Designing a nanobody against ribonuclease P protein component 4

How does a binder grip a surface crowded with positive charge? Ribonuclease P protein component 4, from a Candidatus Woesearchaeota archaeon, presents flexible lysines and arginines mixed with acidic and hydrophobic side chains. Burying a charged group costs it its water, so a binder must offer a polar partner in return while also fitting the nonpolar patches.

Target sequence: MARRNFDIKGIAKERIMELFKEAEKQFDKHSERSKQYVKISLRLAAKSGIRMPKEIRRSYCRNCKSYLVSGKNSKIRTRKGKLVVSCLVCGSHRRMILKPKV

Starting nanobody sequence: EVQLLESGGGLVQPGGSLRLSCAASGRTFSNANMAWFRQAPGKERELVSEIVGGDMTHYADSVKGRFTISRDNSKNTLYLQMNSLKPEDTAVYYCNAGESFSDSGYEYWGQGTLVTVSS

Predicted complex (target, then binder):
């Protein structure tokens, strides 16, 4: 039997990125499918022991798990050195504080 | 040192076009998030368009169909093609790159380039 080193965390990240691409494709016609892809991604990250990839962290709502598309169901702006992501589906806000590199 | 340098702003008549460029140096951003924000006088700086995960593009509703974000990885440069410009598009436009989240992530900002749409 072939044995190989298996990059479980790298594969999980790739799968999560694929799921978010599918969420994007389905958003206009099947927004509930897009939400389901976000939920699957969250479970995969938890099962694989990784955090959600930084690239998509502002593309979903932590509260209602909706896939977020800037300008349709979310709004992103800066205030006093913070990013503010507003989910227009459930009304929640997420504020992300940046720290300088030391 | 990472630097983002915007260019391409200027004065243009309604209905005109401009192409903004953001040349990045000090780091490769080929798979990073990159974005354009804008700030009109007296308003918050708001997202205009972004590339997420290297190839997913999002647009604010106010610019969808008129603006196109793109990236040339060989030049480490982000672009915003702005067509059918309206007076409402008047703002300072800022390039943004990197991660928006805490811990070891950093966001980088350019100095901004002014776009004025006026008769």
């Amino acid at each position: 039997m072939a044995r190989r080193n298996f990059d479980i965390k790298g594969i999980a990240k790739e799968r999560i990125m694929e799921l978010f691409k599918e969420a994007e494709k389905q958003f206009d016609k099947h927004s509930e499918r897009s939400k389901q892809y976000v939920k699957i991604s969250l479970r995969l990250a938890a099962k694989s022991g990784i955090r959600m990839p930084k690239e998509i962290r502002r593309s979903y709502c932590r509260n209602c798990k909706s896939y977020l598309v800037s300008g349709k169901n979310s709004k992103i702006r800066t205030r006093k050195g913070k990013l503010v992501v507003s989910c227009l589906v459930c009304g929640s806000h997420r504020r992300m504080i940046l720290k300088p590199k030391v | 040192e990472v630097q983002l340098l915007e260019s391409g702003g200027g004065l243009v008549q309604p209905g005109g076009s401009l192409r903004l460029s953001c040349a990045a140096s000090g780091r490769t951003f080929s798979n990073a998030n990159m974005a354009w924000f804008r700030q009109a006088p007296g308003k918050e700086r708001e997202l205009v368009s972004e590339i997420v995960g290297g190839d997913m593009t999002h647009y604010a509703d106010s610019v969808k169909g008129r603006f196109t974000i793109s990236r040339d990885n060989s030049k480490n440069t982000l672009y915003l093609q702005m067509n059918s410009l309206k007076p409402e598009d008047t703002a300072v436009y800022y390039c943004n790159a990197g991660e928006s989240f805490s811990d070891s992530g950093y966001e980088y900002w350019g100095q901004g380039t002014l776009v004025t749409v006026s008769s």

Numbering runs sequentially along each chain and follows no antibody scheme. All structures and effects here come from computation, and none from experiment.

The starting nanobody uses its framework to meet the target strand around Ile76 and Thr78, while its CDR2 loop faces the helix bearing Phe20, Lys21 and Glu24. CDR3 reaches the target's Arg58 and C-terminal tail. This design is the first running best, and each mutant is built on the running best of the moment.

Mutant 1. Applied to the running best, Tyr106→Asn is predicted to disfavor binding. The CDR3 tyrosine lies against target Lys99, Pro100 and Lys101, and with asparagine the complex cannot be modelled reliably. A broad ring probably suits proline and the lysine methylenes better than a small amide does. Tyr106 stays.

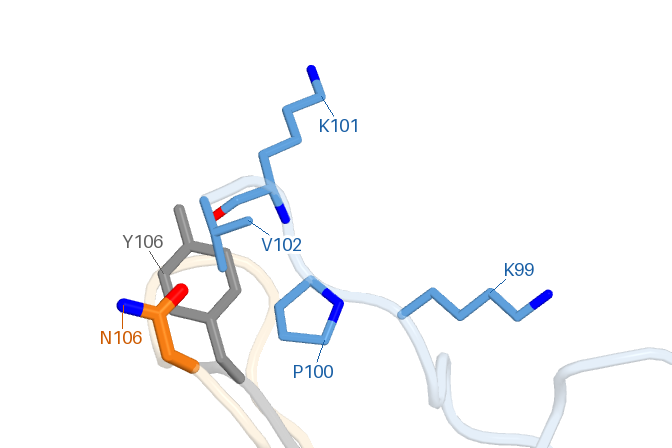
Tyr106→Asn beside target Lys99, Pro100 and Lys101, with the old side chain gray, the new one orange and target residues blue. Dashes in these pictures mark polar contacts in a single prediction; only those that persist from model to model count as bonds in the text.

Mutant 2. With Met56→Ala in place, the binder is predicted to outbind the running best by a wide margin. In CDR2, methionine rests on target Phe20 and Lys21, whereas alanine sits against Glu24. Binder Arg45 and Gly53 gain hydrogen bonds to target Thr78 and Glu55, and binder Lys64 no longer crowds the like-charged target Lys72. Removing bulk seems to let the whole nanobody settle better. This becomes the running best.

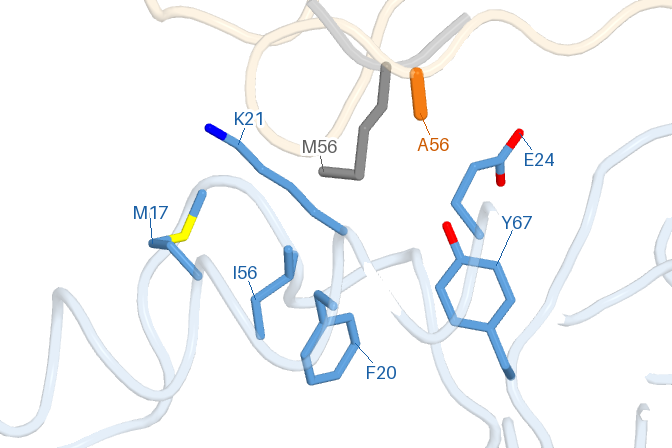
Met56→Ala near target Phe20, Lys21 and Glu24.

Mutant 3. If Asp55→Tyr/Glu107→Asp goes ahead, the running best is expected to be outperformed. Binder Asp55 only grazes target Lys21, but tyrosine spreads over Met17, Phe20, Lys21 and Ile56. In CDR3, shortening Glu107 loosens its contact with target Leu98, and the two hydrogen bonds just gained disappear. The new aromatic packing plausibly outweighs these losses, although neither mutation is tested alone. Both are carried forward.

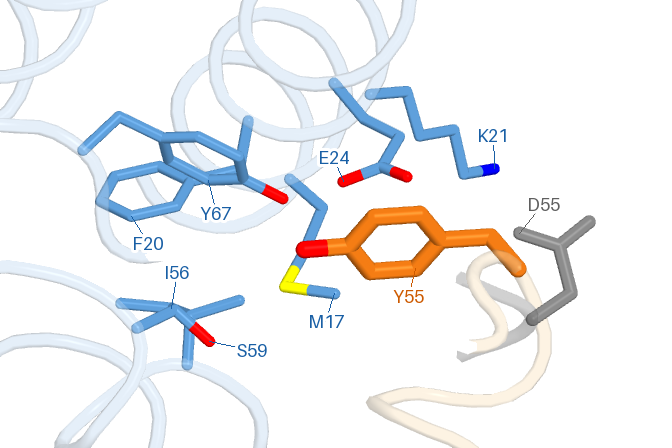
Asp55→Tyr among target Met17, Phe20, Lys21 and Ile56.

Mutant 4. For the Tyr59→Glu variant, the predicted affinity holds steady. Either side chain merely brushes target Ser70 and Gly71, and losing a hydrogen bond from binder Lys64 to the Gly71 backbone has no evident cost. Tyr59 is retained.

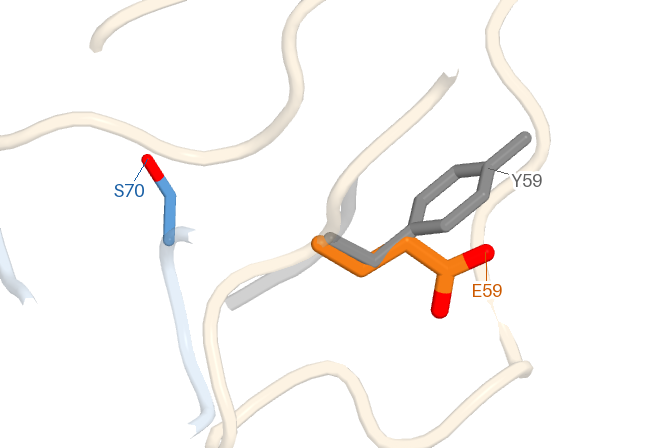
Tyr59→Glu near target Ser70.

Mutant 5. Applied to the running best, His58→Asn strongly disfavors binding in the model. This CDR2 histidine hydrogen-bonds to target Glu24 while lying against Val69 and Ser70. Asparagine keeps the packing but loses the bond, perhaps because it is too short. The binder's Tyr55 also leaves target Ile56, and its Glu99 loses a salt bridge to target Lys54. His58 stays.

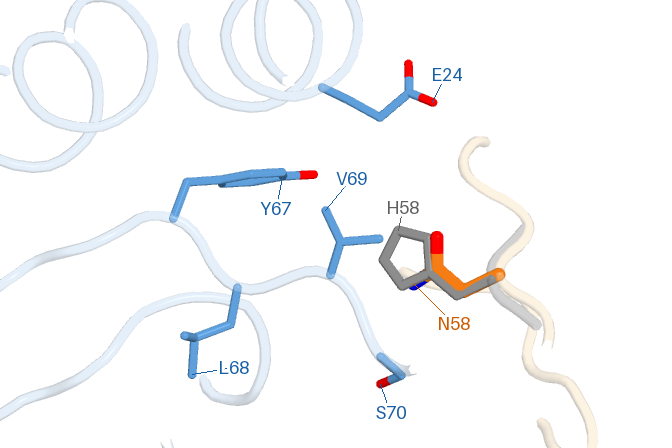
His58→Asn with target Glu24, Val69 and Ser70.

Mutant 6. With Ala56→Gly in place, the binder is predicted to underperform the running best. Without the methyl group, contact with target Glu24 almost vanishes, and glycine may also loosen the loop. Alanine, which is kept, seems to fill a space that suits neither methionine nor glycine as well.

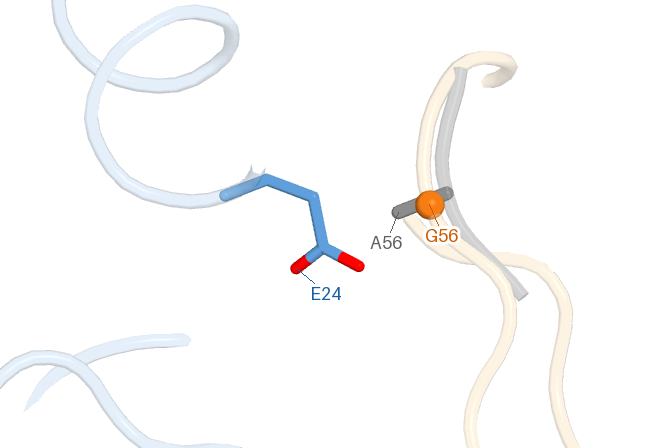
Ala56→Gly next to target Glu24.

Mutant 7. If Thr57→Ile/Tyr59→Leu goes ahead, the running best is expected to remain the better binder. Isoleucine gives up threonine's faint contact with target Glu24, and leucine is as marginal at Ser70 and Gly71 as tyrosine. Such small differences do not explain the decline. Neither mutation is kept.

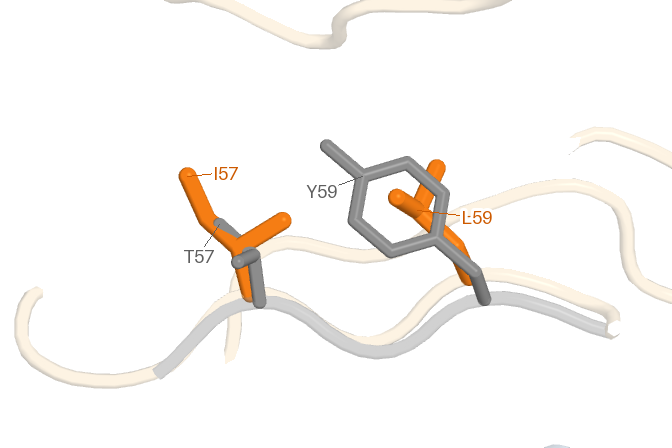
Thr57→Ile/Tyr59→Leu, with no target residue close enough to be drawn.

Mutant 8. For the Asn96→Ser/Asp103→Trp variant, the predicted affinity declines sharply. In CDR3, serine loses asparagine's light touch on target Arg58, and tryptophan trades a salt bridge with target Arg51 for packing on Arg57 and Met96. Binder Asn33, Tyr55 and Glu99 lose contacts too. A bulky ring may compensate poorly for a lost charge pair, but the two mutations cannot be separated. Both are dropped.

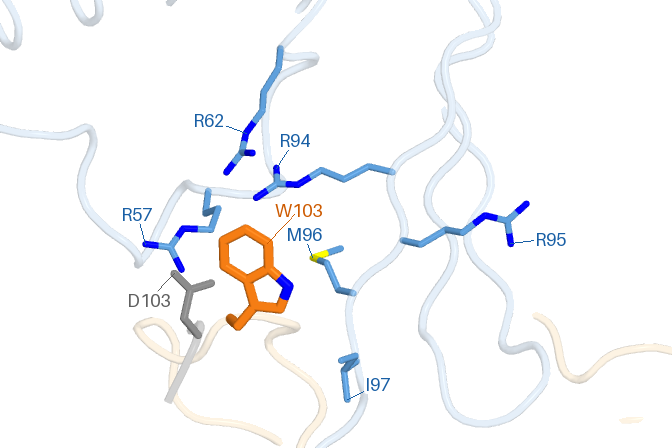
Asp103→Trp near target Arg57 and Met96, with the old binder laid onto the new pose.

Mutant 9. Applied to the running best, His58→Thr/Asp107→Ser is predicted to disfavor binding severely. No dependable binding mode emerges. Histidine's bond to target Glu24 is a likelier casualty than aspartate's slight contact with Leu83 and Leu98, given the asparagine result, though either mutation could contribute. The running best stands.

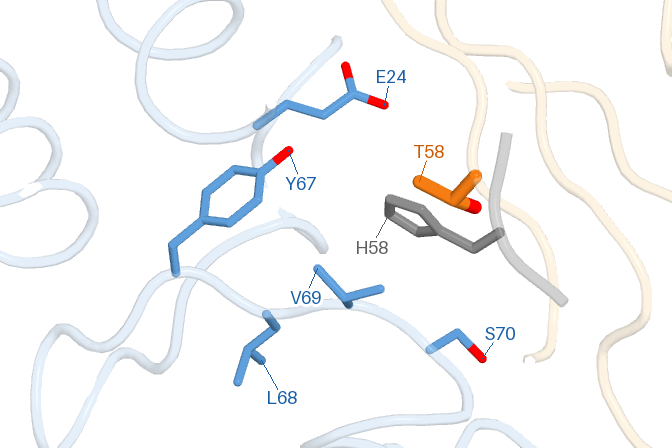
His58→Thr with target Glu24, Val69 and Ser70.

Mutant 10. With Gly53→Arg/Tyr108→Glu in place, the binder is predicted to outbind the running best. Glycine scarcely reaches target Glu55, whereas arginine lies along Glu55 and Ile56 and hydrogen-bonds to Ser59, Tyr67 and the Glu55 backbone. It seems to take over from binder Tyr55, which leaves target Phe20 and Ile56, and from binder Asn33, which loses its bond to Glu55. Glu108 just skims target Lys101, where tyrosine had no lasting contact. Arginine's long chain and many hydrogen-bond donors make it the likelier, though unproven, contributor. Both are carried forward.

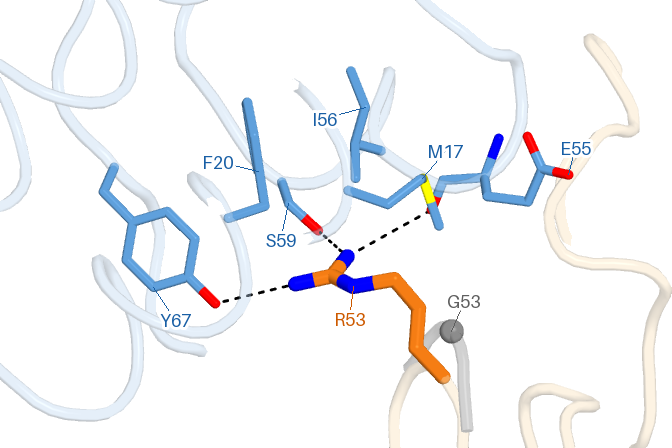
Gly53→Arg among target Glu55, Ile56, Ser59 and Tyr67.

Mutant 11. If Glu108→Gln goes ahead, the running best is expected to be outperformed. Glutamine makes no persistent target contact, giving up even the brush with Lys101, so the effect appears indirect. Binder Asn33 regains its bond to target Glu55, binder Arg53 reaches target Met17, and binder Glu99 pairs with target Arg58. Other contacts lapse, including the salt bridge from binder Asp103 to target Arg57. Removing a charge may rearrange the acidic CDR3. This is the new running best.

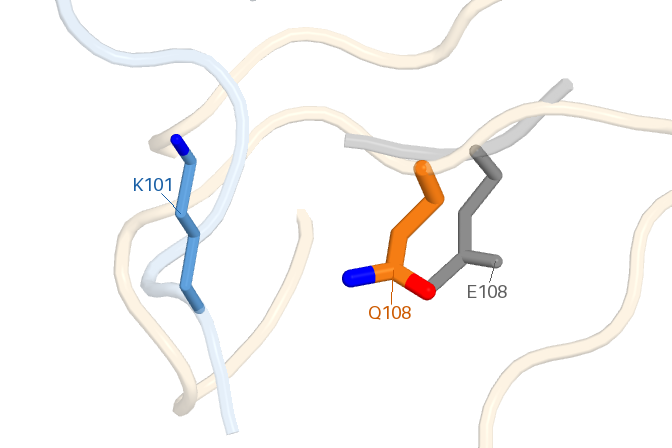
Glu108→Gln near target Lys101.

Mutant 12. For the His58→Phe/Glu99→Tyr variant, the predicted affinity declines steeply. The model finds no trustworthy complex. Phenylalanine cannot reproduce histidine's hydrogen bond to target Glu24, and tyrosine cannot reproduce glutamate's salt bridge to target Arg58. Either loss could matter, and neither mutation is kept.

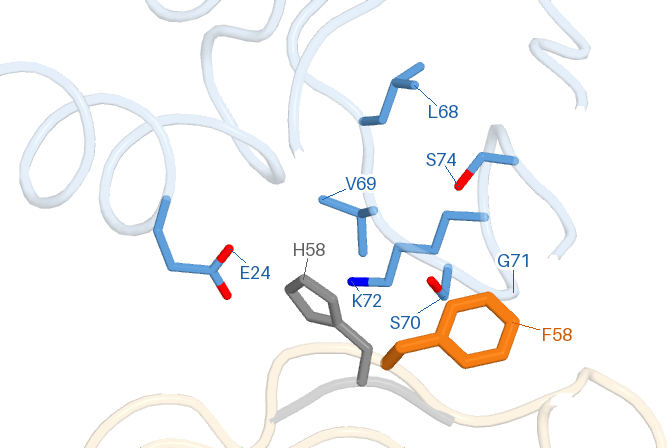
His58→Phe near target Glu24, Val69 and Ser70, with the variant laid onto the earlier design's pose.

Mutant 13. Applied to the running best, Tyr59→Met is predicted to disfavor binding heavily. The nanobody's placement becomes uncertain, although tyrosine only skirts target Ser70 and Gly71 and glutamate was tolerated here in an earlier design. The contacts offer no explanation. Tyr59 stays.

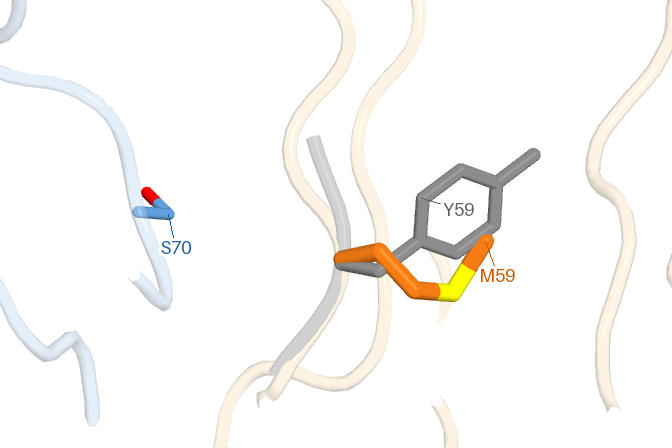
Tyr59→Met near target Ser70, with the variant laid onto the earlier design's pose.

Mutant 14. With His58→Lys in place, the binder is predicted to fall far short of the running best. Lysine could in principle pair with target Glu24, yet no convincing complex forms in the model. A flexible amine presumably cannot match a compact ring that bonds to Glu24 while resting on Val69 and Ser70. The mutation is dropped.

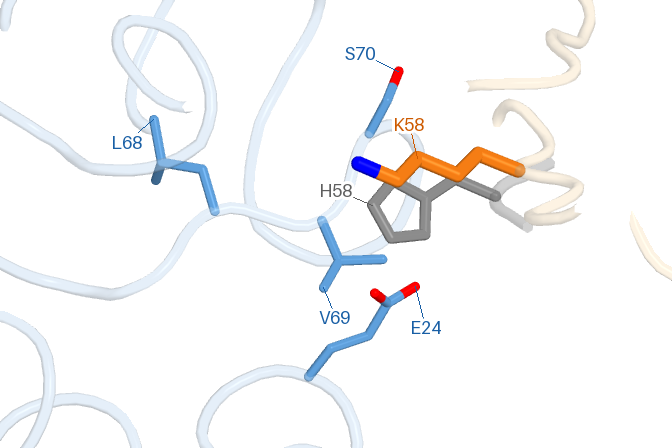
His58→Lys with target Glu24, Val69 and Ser70.

Mutant 15. If His58→Phe goes ahead alone, the running best is expected to remain much the better binder. Again the pose is unresolved, so this mutation is enough to upset the model even with binder Glu99 intact. A ring lacking a donor for target Glu24 seems insufficient, and histidine is retained.

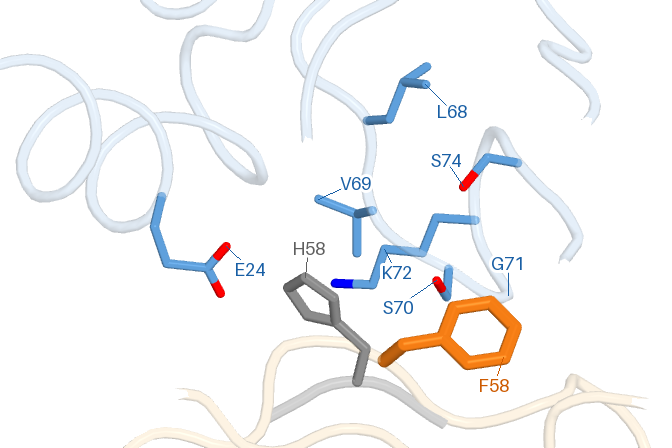
His58→Phe beside target Glu24, Val69 and Ser70, with the variant laid onto the earlier design's pose.

Mutant 16. For the Tyr55→Asp/Asp107→Asn variant, the predicted affinity drops greatly. In the running best, Tyr55 covers target Lys21 and Glu24 and hydrogen-bonds to the Lys21 backbone, while Asp107 now forms a salt bridge with target Arg58. The mutant removes both ring and charge pair and yields no reliable pose, so their shares in the loss are unknown. Both mutations are discarded.

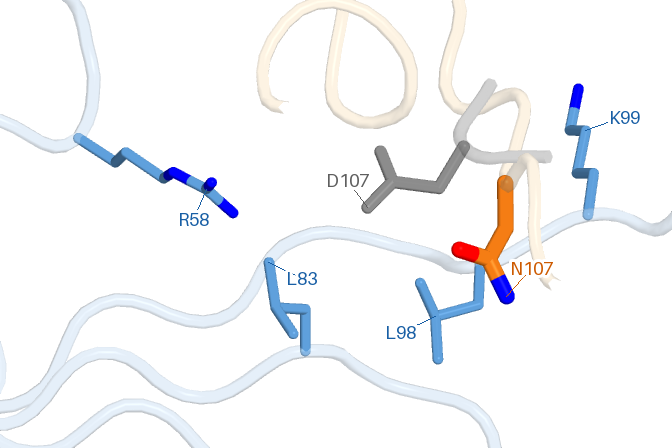
Asp107→Asn near target Arg58, Leu83 and Leu98.

Mutant 17. Applied to the running best, Asp107→Leu disfavors binding in the model. Leucine nestles against target Leu83 and Leu98 but sacrifices the salt bridge to Arg58. Binder Glu99 loses its own bridge to that arginine, and binder Tyr106 leaves target Leu98. Pairing with Arg58 appears to be worth more than the added hydrophobic contact, so Asp107 stays.

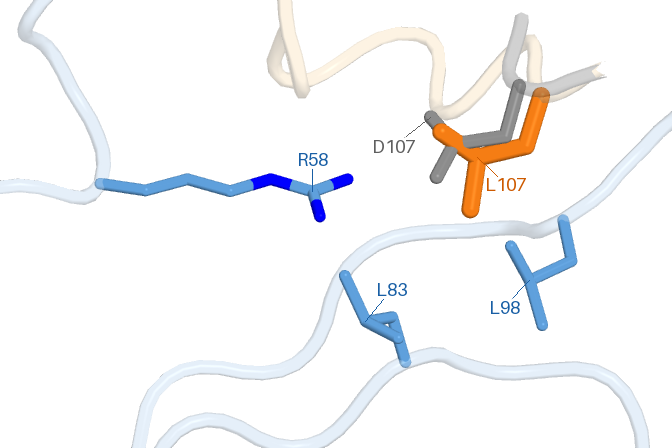
Asp107→Leu among target Arg58, Leu83 and Leu98.

Mutant 18. With Glu50→Gly in place, the binder is predicted to underperform the running best by a wide margin. This CDR2 glutamate hydrogen-bonds to target Ser70, and without it the docking is ill defined. Glycine removes the bond and may also leave a cavity or weaken the binder's strand. Glu50 is retained.

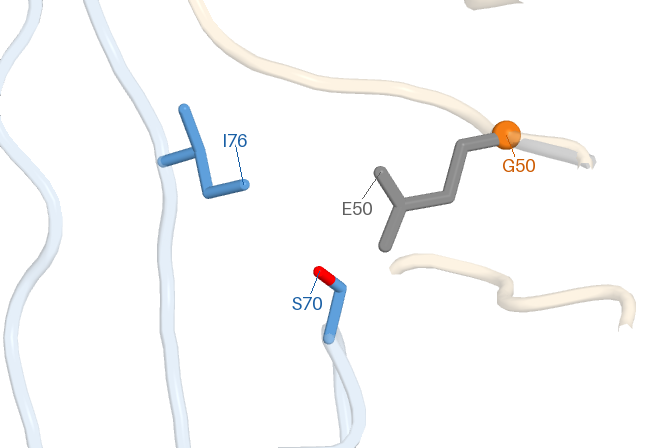
Glu50→Gly near target Ser70 and Ile76, with the variant laid onto the earlier design's pose.

The best design overall is mutant 11, which differs from the start by Gly53→Arg/Asp55→Tyr/Met56→Ala/Glu107→Asp/Tyr108→Gln. Its interface is modelled with confidence, and its predicted binding is far better than that of the starting nanobody.

Final sequence: EVQLLESGGGLVQPGGSLRLSCAASGRTFSNANMAWFRQAPGKERELVSEIVRGYATHYADSVKGRFTISRDNSKNTLYLQMNSLKPEDTAVYYCNAGESFSDSGYDQWGQGTLVTVSS

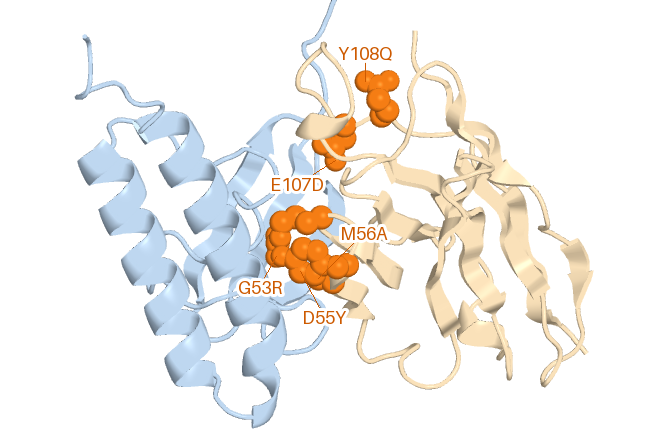
The whole final complex, with the target pale blue, the binder pale orange and side chains that differ from the start as orange spheres.

What does this target want from a binder? The predictions favor a closely fitted CDR2: histidine at 58 to bond with target Glu24, glutamate at 50 for target Ser70, and a small alanine at 56. They also favor arginine at 53, reaching target Glu55, Ser59 and Tyr67, and tyrosine at 55 against the helix, though each arrived with a second mutation. In CDR3 they favor acidic residues at 99 and 107 facing target Arg58, with the clearer evidence for 107, along with tyrosine at 106 on the target's tail and glutamine over glutamate at 108. The binder's framework residues Phe37, Glu44, Arg45, Leu47 and Trp109 hold the target strand in the model but are never varied.

The predictions argue against replacing binder His58, stripping the side chain from 50 or 56, restoring methionine at 56, or trading CDR3 salt bridges for hydrophobic bulk. They also counsel caution with methionine or leucine at binder position 59, where sparse contact does not guarantee freedom to mutate.